Side-chain recognition between a minibinder and a Bacillaceae S8/S53 peptidase domain

The target was a peptidase S8/S53 domain-containing protein from Bacillaceae.

Target sequence: MKNKKYIYIALAISIILTGGFISYKKYNSYLDSGLYGKPLKQINADKILPYDKQITSKIAVIDTGVKLDNTFLEKSIIKQEYTDQMSQSSQQSHGTMVTGILTSNGNGHSGPGGLIPKSNILSIQTGTDLGMSSKQLIQAINIAIDNNVKIINISLGTTKDSPELQTVIKKALEKDITIVASAGNNGNSINYYPAAYEGVISVGSINEKKEISNSLNLSNINIFAPGENLLTTTANKKEQDYFTGNSAATPVITSIVAVMITENPNLTNSDIKSILVSSADTKTYKSNEIKIVNLKNALKKASIKNQKA

Starting minibinder sequence: MKDEVVEIKYKGVKVTYRMFIKSSNYAEVILETEDDIFIFASFTKKMAKKILANLEKSAKEFVDLVL

A model of the two together, with the target as the first chain:
Amino acid sequence: MKNKKYIYIALAISIILTGGFISYKKYNSYLDSGLYGKPLKQINADKILPYDKQITSKIAVIDTGVKLDNTFLEKSIIKQEYTDQMSQSSQQSHGTMVTGILTSNGNGHSGPGGLIPKSNILSIQTGTDLGMSSKQLIQAINIAIDNNVKIINISLGTTKDSPELQTVIKKALEKDITIVASAGNNGNSINYYPAAYEGVISVGSINEKKEISNSLNLSNINIFAPGENLLTTTANKKEQDYFTGNSAATPVITSIVAVMITENPNLTNSDIKSILVSSADTKTYKSNEIKIVNLKNALKKASIKNQKA
Amino acid sequence: MKDEVVEIKYKGVKVTYRMFIKSSNYAEVILETEDDIFIFASFTKKMAKKILANLEKSAKEFVDLVL
């Protein structure tokens, strides 16, 4: 009978320790979830993002627009502009998912959370979730220029290279605007514009294992960022979902650019592109080198560049 | 991977949609016209199914609003 007391005490301790271990595992799984979890660790950003200071640069998002009544966007500073006739469209899902990565106000783990929640977003609704014309893309870039934005995010592209698109991209770059554009998800040898234009920052996506799709044209991609299963806002009032693709990786790079400019306002768009690439982690993938963004290294290089009064 | 291809003609414009459902939570939609743009857009599977279920209506809306 004396040994039964010690058996019950040992069982109770074992139950308490098992319960503690299960709770520890659940909490760590929660911390690794969402945009603030593993994606930030992959890019050496988990002690820097979400950025807690006011972003100084106005950022244009050229996309399908934003569903402004999403509750995770209620505190976000978003002005919505439209290209011709686009105020009539309610197909804003793609643009809402992109913008949520920038500036949503959730917890960033079980709900959406933006990387630069204290930012001024100019959302330019340029098409529907089915697409936009080259004419409207050109109009949107001109709207961005006329609004004195510092950064343009373009989470889409076209295979059509036109003189008019080249001209407006050159105009934006000459005004020292940084253009961050999706490289496209199609793995053929076809270039996607504006990402393929000289001076534009072309973005590709990695998964949680730092792997890329076999179908990507690697020669047209300057920099890689997390872009698989990113939790963000959707076009429903309280709805959230996972976002995958180069379109999801693009606003991650835009957030990093915004932080770089806030930390050093003297950076040119050429400096920003050069720093992103030169500070990146290099990984060999199928006999090719890819550049994965490293925020801590990028900020170190940005802090010493062009230190002028 | 399941490819859906739909071609319509509306108001004299030929529009080709190509949809690629690549995973449970990822699809790509490519729109092609004679003179203009593919959009390389990333979508959730839920959003892609919505677009697919209404392709003719969505194509007419695109022509009316975008082109």

All structures, and all gains, losses and neutral effects described here, were computed rather than measured.

(1) Y17K/N25L/F40S replaced binder Tyr17, which lay against target Leu130, Asn25, which hydrogen-bonded to target Asn229, and Phe40, which rested on target Asn186 and Tyr192. The variant's predicted affinity was far lower than that of the parent sequence, the best design at that stage. It could not be placed reliably on the target. Losing two aromatic rings and a polar contact together may have been responsible.

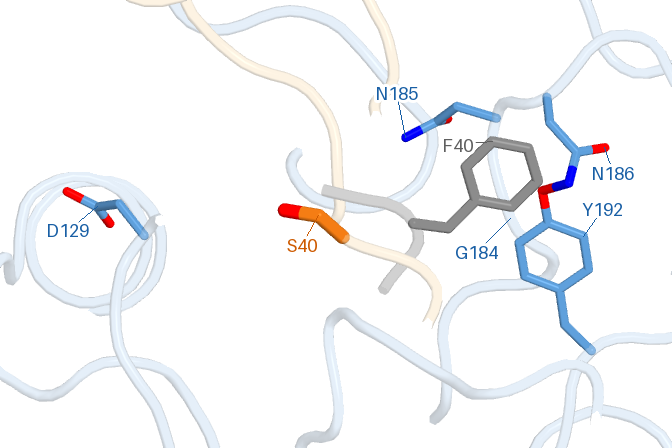
F40S is shown with the old side chain in gray, the new one in orange and target residues, including Asn186 and Tyr192, in blue. Here and below, any dashes link polar atoms that lie close in one sampled model; the discussion ignores those that don't recur across predictions.

(2) F40N/A41L removed the same ring and enlarged binder Ala41, which grazed target His94 and Ser247. Binding was evaluated for this pair, which was predicted to hurt it. No dependable binding mode emerged, so the contacts could not explain the decline.

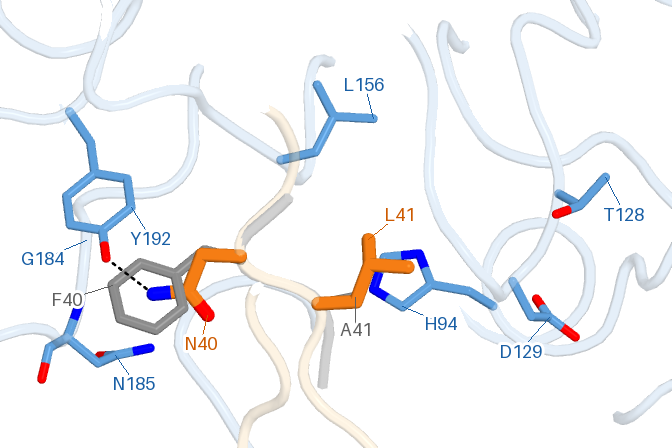
F40N/A41L is shown with target residues including His94, Asn185 and Tyr192.

(3) F38L/F40W shrank binder Phe38, at the fringe of target Gly157 and Thr158, and enlarged the ring facing target Asn186 and Tyr192. In the prediction, the variant looked like a worse binder than the parent sequence. Its placement was uncertain, and tryptophan may simply have been too bulky.

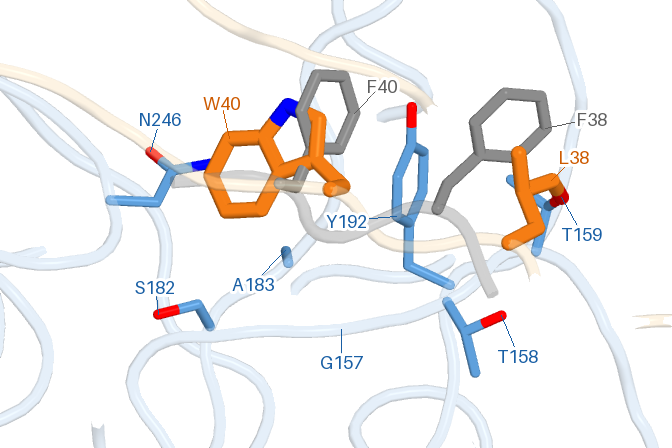
F38L/F40W is shown with target residues including Gly157, Thr158 and Tyr192.

(4) I37H/F40M/V66I changed binder Phe40 along with Ile37, which skirted target Gly157 and Thr158, and Val66, which contacted target Met86, Met132 and Ser133. Predicted affinity was similar, and the parent sequence was retained. Binder His37 hydrogen-bonded to target Thr159, while Met40 occupied a different site among target Thr64, His94, Asp129 and Leu156. These gains may have been offset along the binder helix, where Ile66 kept only target Ser133 and Leu65 left target Gln88 and Ser89.

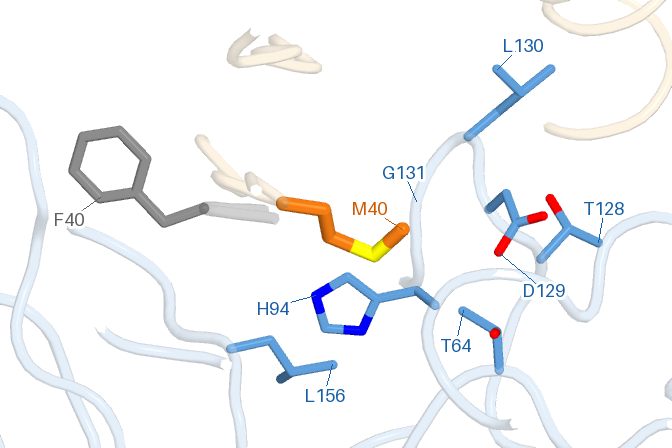
F40M is shown with target residues including Thr64, His94, Asp129 and Leu156.

(5) Y26R/E28K/K46Q replaced binder Tyr26, which hydrogen-bonded to target Asn185 and touched target Thr244, Glu28, which also met Asn185, and Lys46, which formed a salt bridge with target Glu239. When binding was computed, the mutations hurt it severely. No reliable complex resulted; placing two positive charges close together on one strand was a possible cause.

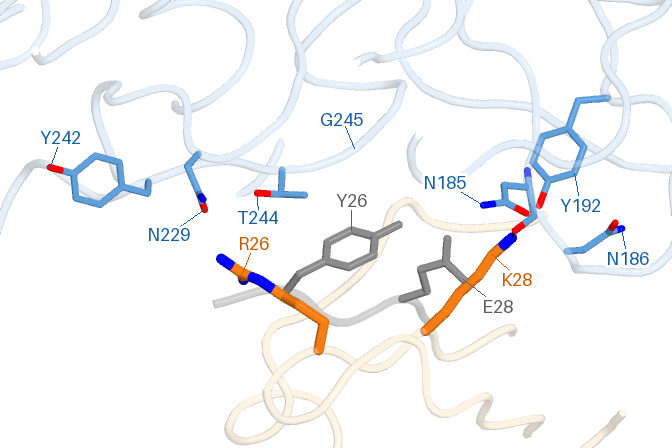
Y26R/E28K is shown with target residues including Asn185 and Thr244.

(6) F40Y/T44I/M47R added a hydroxyl to binder Phe40 and replaced Thr44, which touched target Asp241, and Met47, which lay on target Ser93 and Met97. As modelled, the variant looked like a weaker binder than the parent sequence. Its orientation was unresolved, leaving the reason open.

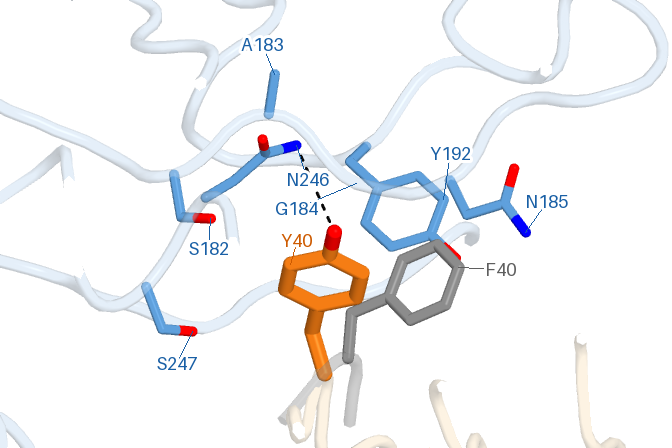
F40Y is shown with target residues including Asn185, Tyr192 and Ser247.

(7) F40L/S42G/S58N altered binder Phe40 and two serines. Ser42 had hydrogen-bonded to target Asn185 and the Thr244 backbone and touched target Phe243, while Ser58 had contacted target Leu130. Predicted affinity was far higher, and the variant became the parent sequence. Binder Leu40 settled among target His94, Asp129, Gly131 and Leu156, Gly42 gave up the serine's hydrogen bonds, and Asn58 reached target Gln91 as well as Leu130. Binder Val29, Leu31 and Phe38 gained contacts with target Leu130, Gly131 and Ser134, respectively. An aliphatic side chain apparently suited the pocket beside target Leu156, but methionine had reached it without net benefit, so leucine's shape or either accompanying mutation may have mattered.

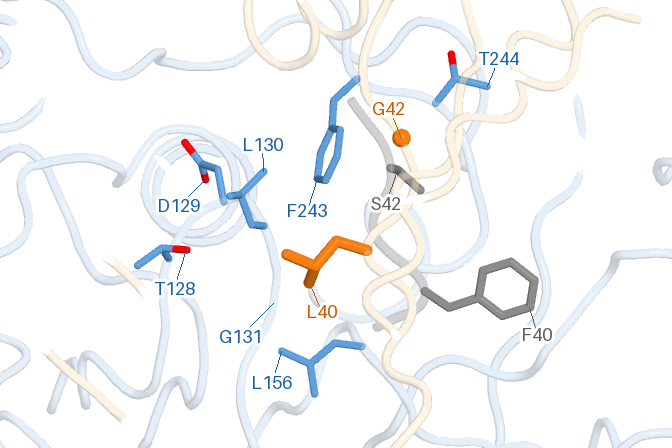
F40L/S42G is shown with target residues including Asp129, Gly131, Leu156, Phe243 and Thr244.

(8) I37A/A41P changed two binder residues that hydrogen-bonded through their backbones, Ile37 to target Thr158 and Thr159, and Ala41 to target His94 and Ser247. Evaluation predicted that the pair hurt binding. The binder shifted, the bonds to Thr159 and His94 disappeared, and binder Tyr17 and Val29 left target Leu130. Proline, which lacks an amide hydrogen and restricts the backbone, probably fitted this strand poorly.

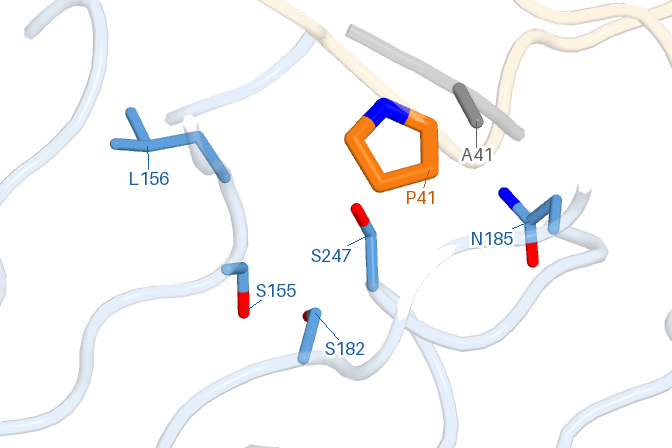
A41P is shown with target residues including Leu156, Asn185 and Ser247.

(9) F43Y/E61D modified binder Phe43, which nestled against target His94, Met97 and Asp129, and Glu61, which only brushed target Gln88 through Gln91. The modelled variant looked like a worse binder than the parent sequence. Binder Tyr43 kept His94 and hydrogen-bonded to the Asp129 backbone but lost Met97, while binder Val29, Leu31 and Leu65 also lost contacts. The new polar bond seemingly did not repay the lost packing.

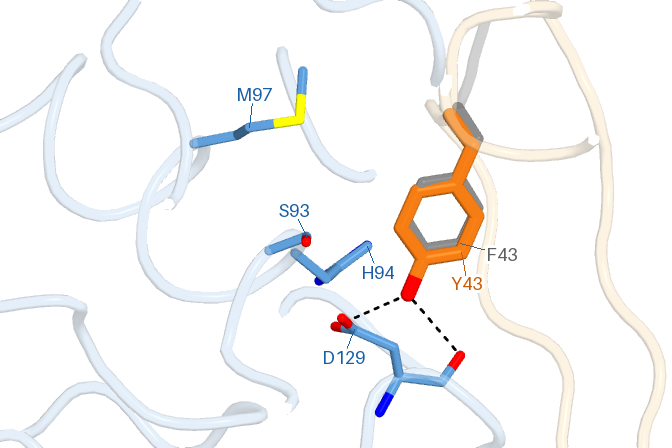
F43Y is shown with target Ser93, His94, Met97 and Asp129.

(10) N25Q/Y26N/F38Y replaced binder Asn25 and Tyr26, hydrogen-bonded to target Asn229 and Asn185, respectively, and Phe38, enclosed by target Met132, Ser133, Ser134, Leu137, Gly157 and Thr158. Computed affinity was far below that of the parent sequence. Both hydrogen bonds vanished, and binder Tyr38 retained only target Met132 and Ser133. The pocket may have lacked room for a hydroxyl, although the lost bonds could have mattered as much.

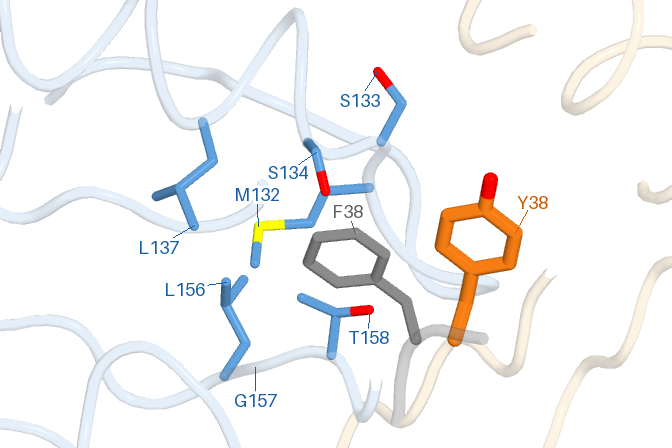
F38Y is shown with target residues including Met132, Ser133, Ser134 and Leu137.

(11) E34K/E61K reversed the charges of binder Glu34, which had no persistent target contact, and Glu61, at the margin of target Gln88 through Gln91. The pair was predicted to help binding and was carried into the parent sequence. Binder Lys34 remained free, Lys61 scarcely reached target Gln88, and Ala41 lost its bond to target Ser247. These contacts did not explain the gain, which may have reflected longer-range electrostatics.

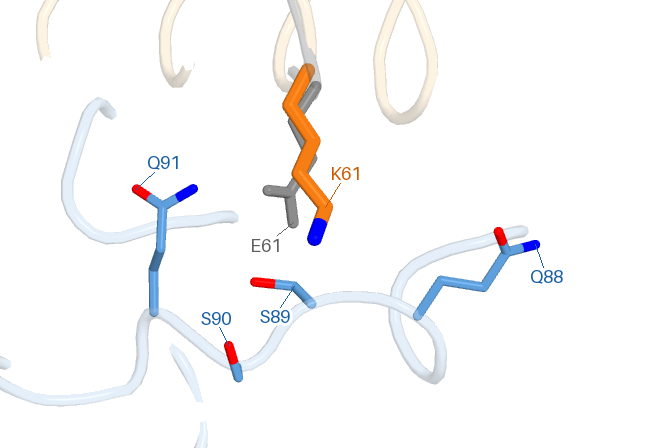
E61K is shown with target Gln88, Ser89, Ser90 and Gln91.

(12) I39V/A41P/F62Y altered binder Ile39, backbone-paired with target Gly157 and resting on Tyr192; binder Ala41, bonded to target His94 and touching Asn185; and binder Phe62, seated on target Thr128, Gly131 and Met132. In the prediction, the variant looked like a much worse binder. Val39 kept its partners, Pro41 kept the His94 bond, and Tyr62 hydrogen-bonded to the target Met132 backbone. However, binder Val29, Phe38 and Leu40 lost target Leu130, Leu137 and His94, respectively, suggesting a looser hydrophobic fit.

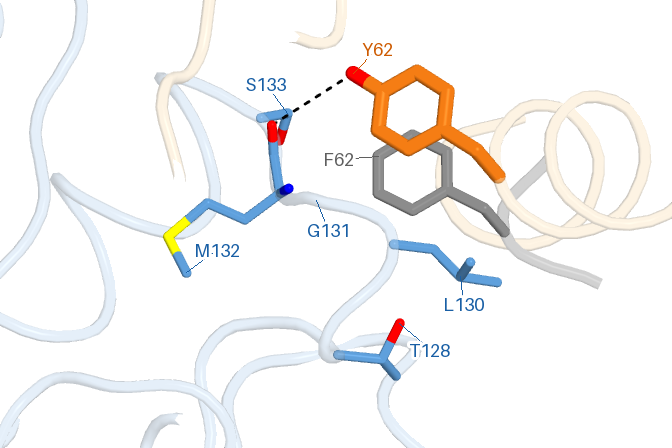
F62Y is shown with target residues including Thr128, Gly131 and Met132.

(13) I39S/G42T replaced binder Ile39, on target Gly157 and Tyr192, and Gly42, in slight contact with target Tyr242 through Thr244. Predicted affinity fell far below that of the parent sequence. Binder Ser39 kept both partners and Thr42 hydrogen-bonded to the target Thr244 backbone, but binder Tyr26, Val29 and Phe43 each lost packing. Threonine may have wedged the surfaces apart, and serine offered target Tyr192 less nonpolar surface.

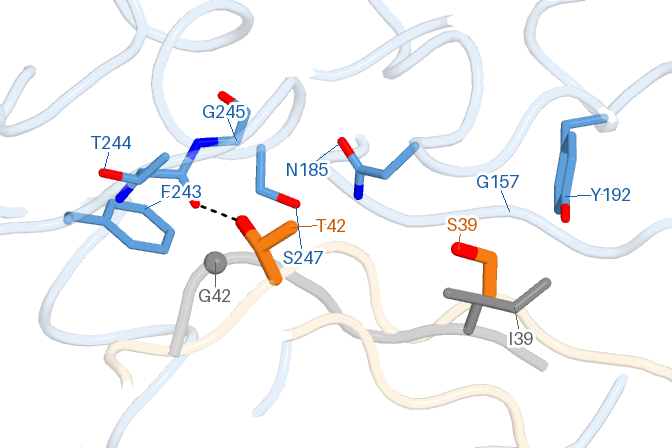
I39S/G42T is shown with target residues including Gly157, Tyr192 and Thr244.

(14) Y17M/A41P/T44S changed binder Tyr17, on target Leu130, Ala41, at target His94 and Asn185, and Thr44, loosely adjoining target Asp241 and Tyr242. Binding was computed for this combination, which hurt it greatly. Binder Met17 retained Leu130, Pro41 held only His94, and Ser44 had no lasting partner. Binder Leu31, Phe38 and Asn58 lost contacts, perhaps because proline disturbed the seating of the strand.

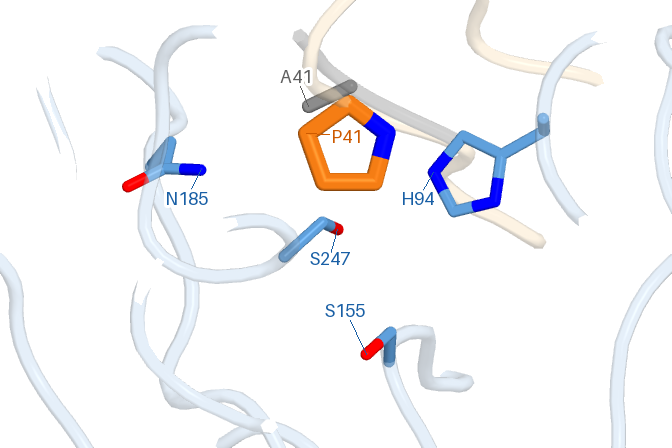
A41P is shown with target His94, Ser155, Asn185 and Ser247.

(15) F43A/F62Y removed the binder ring lying on target His94, Met97 and Asp129 and hydroxylated the one on target Thr128, Gly131 and Met132. As modelled, the variant looked like a far poorer binder than the parent sequence. Binder Ala43 abandoned its site, and Tyr62 kept only target Gly131. The binder shifted and formed backbone hydrogen bonds with target Asn246 and Ser247, which apparently could not replace the aromatic packing.

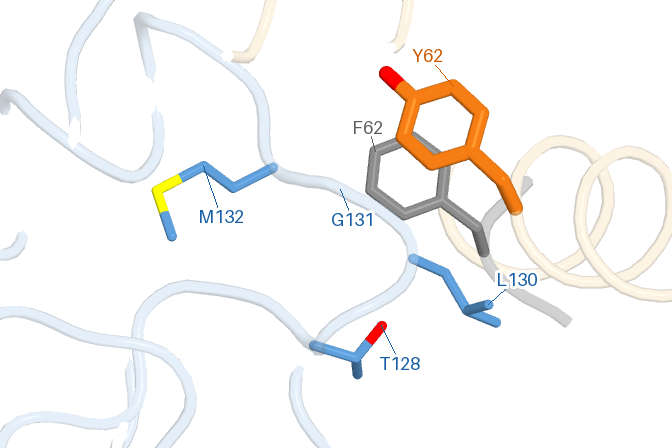
F62Y is shown with target Thr128, Leu130, Gly131 and Met132.

(16) N25D/I37V/A41P replaced binder Asn25, bonded to target Asn229, Ile37, bonded to target Thr158 and Thr159 and touching Lys160, and Ala41, at target His94 and Asn185. The variant's predicted affinity was far lower. Asp25 lost the Asn229 bond, and the binder moved, withdrawing its Tyr17 and Val29 from target Leu130. Binder Val37 and Pro41 preserved their backbone bonds, so any harm from proline more likely arose from strand geometry.

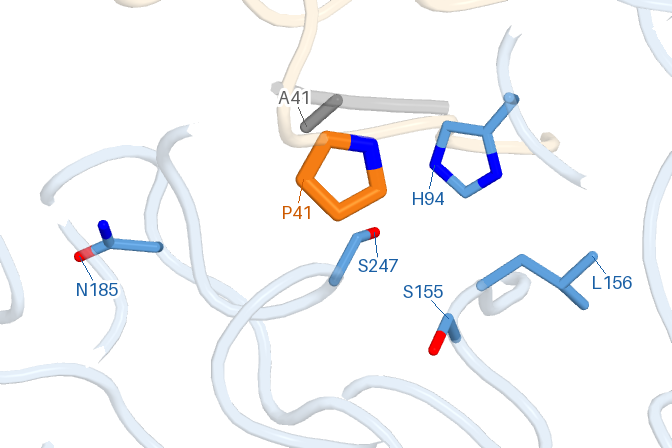
A41P is shown with target residues including His94, Asn185 and Ser247.

The best design combined F40L/S42G/S58N from trial 7 with E34K/E61K from trial 11. It was predicted to bind far better than the starting design, through a confidently modelled interface.

Final sequence: MKDEVVEIKYKGVKVTYRMFIKSSNYAEVILETKDDIFILAGFTKKMAKKILANLEKNAKKFVDLVL

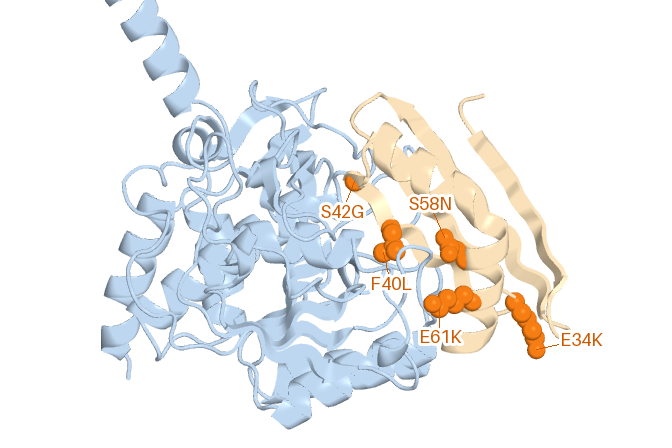
The final complex is shown with the target in pale blue, the binder in pale orange and the side chains that differ from the start as orange spheres.

The predictions favored an interface built on binder residues 36 to 43, a strand held by backbone hydrogen bonds to target His94 and Gly157 through Thr159, with binder Asp36 bonded to target Ser134. Its preferred side chains were otherwise nonpolar: Phe38 beside target Leu137, Ile39 on target Tyr192, Leu40 beside target Leu156, and Phe43 on target His94 and Met97, with small residues at positions 41 and 42. Around this strand, binder Tyr17, Val29, Leu31, Leu55 and Phe62 covered the target loop at Leu130 through Met132, and binder Leu65 and Val66 covered target Met86. Binder Asn25, Tyr26 and Asn58 met target Asn229, Asn185 and Gln91, respectively, and lysines were jointly preferred to glutamates at binder positions 34 and 61.

The predictions disfavored variants with proline at binder position 41, small polar or aromatic residues at 40, threonine at 42, alanine at 43, or tyrosine at 38, 43 or 62. Because mutations always came in groups, each of these preferences remained an inference. Across the series, added hydrogen bonds did not improve predicted binding when they came at the expense of nonpolar packing.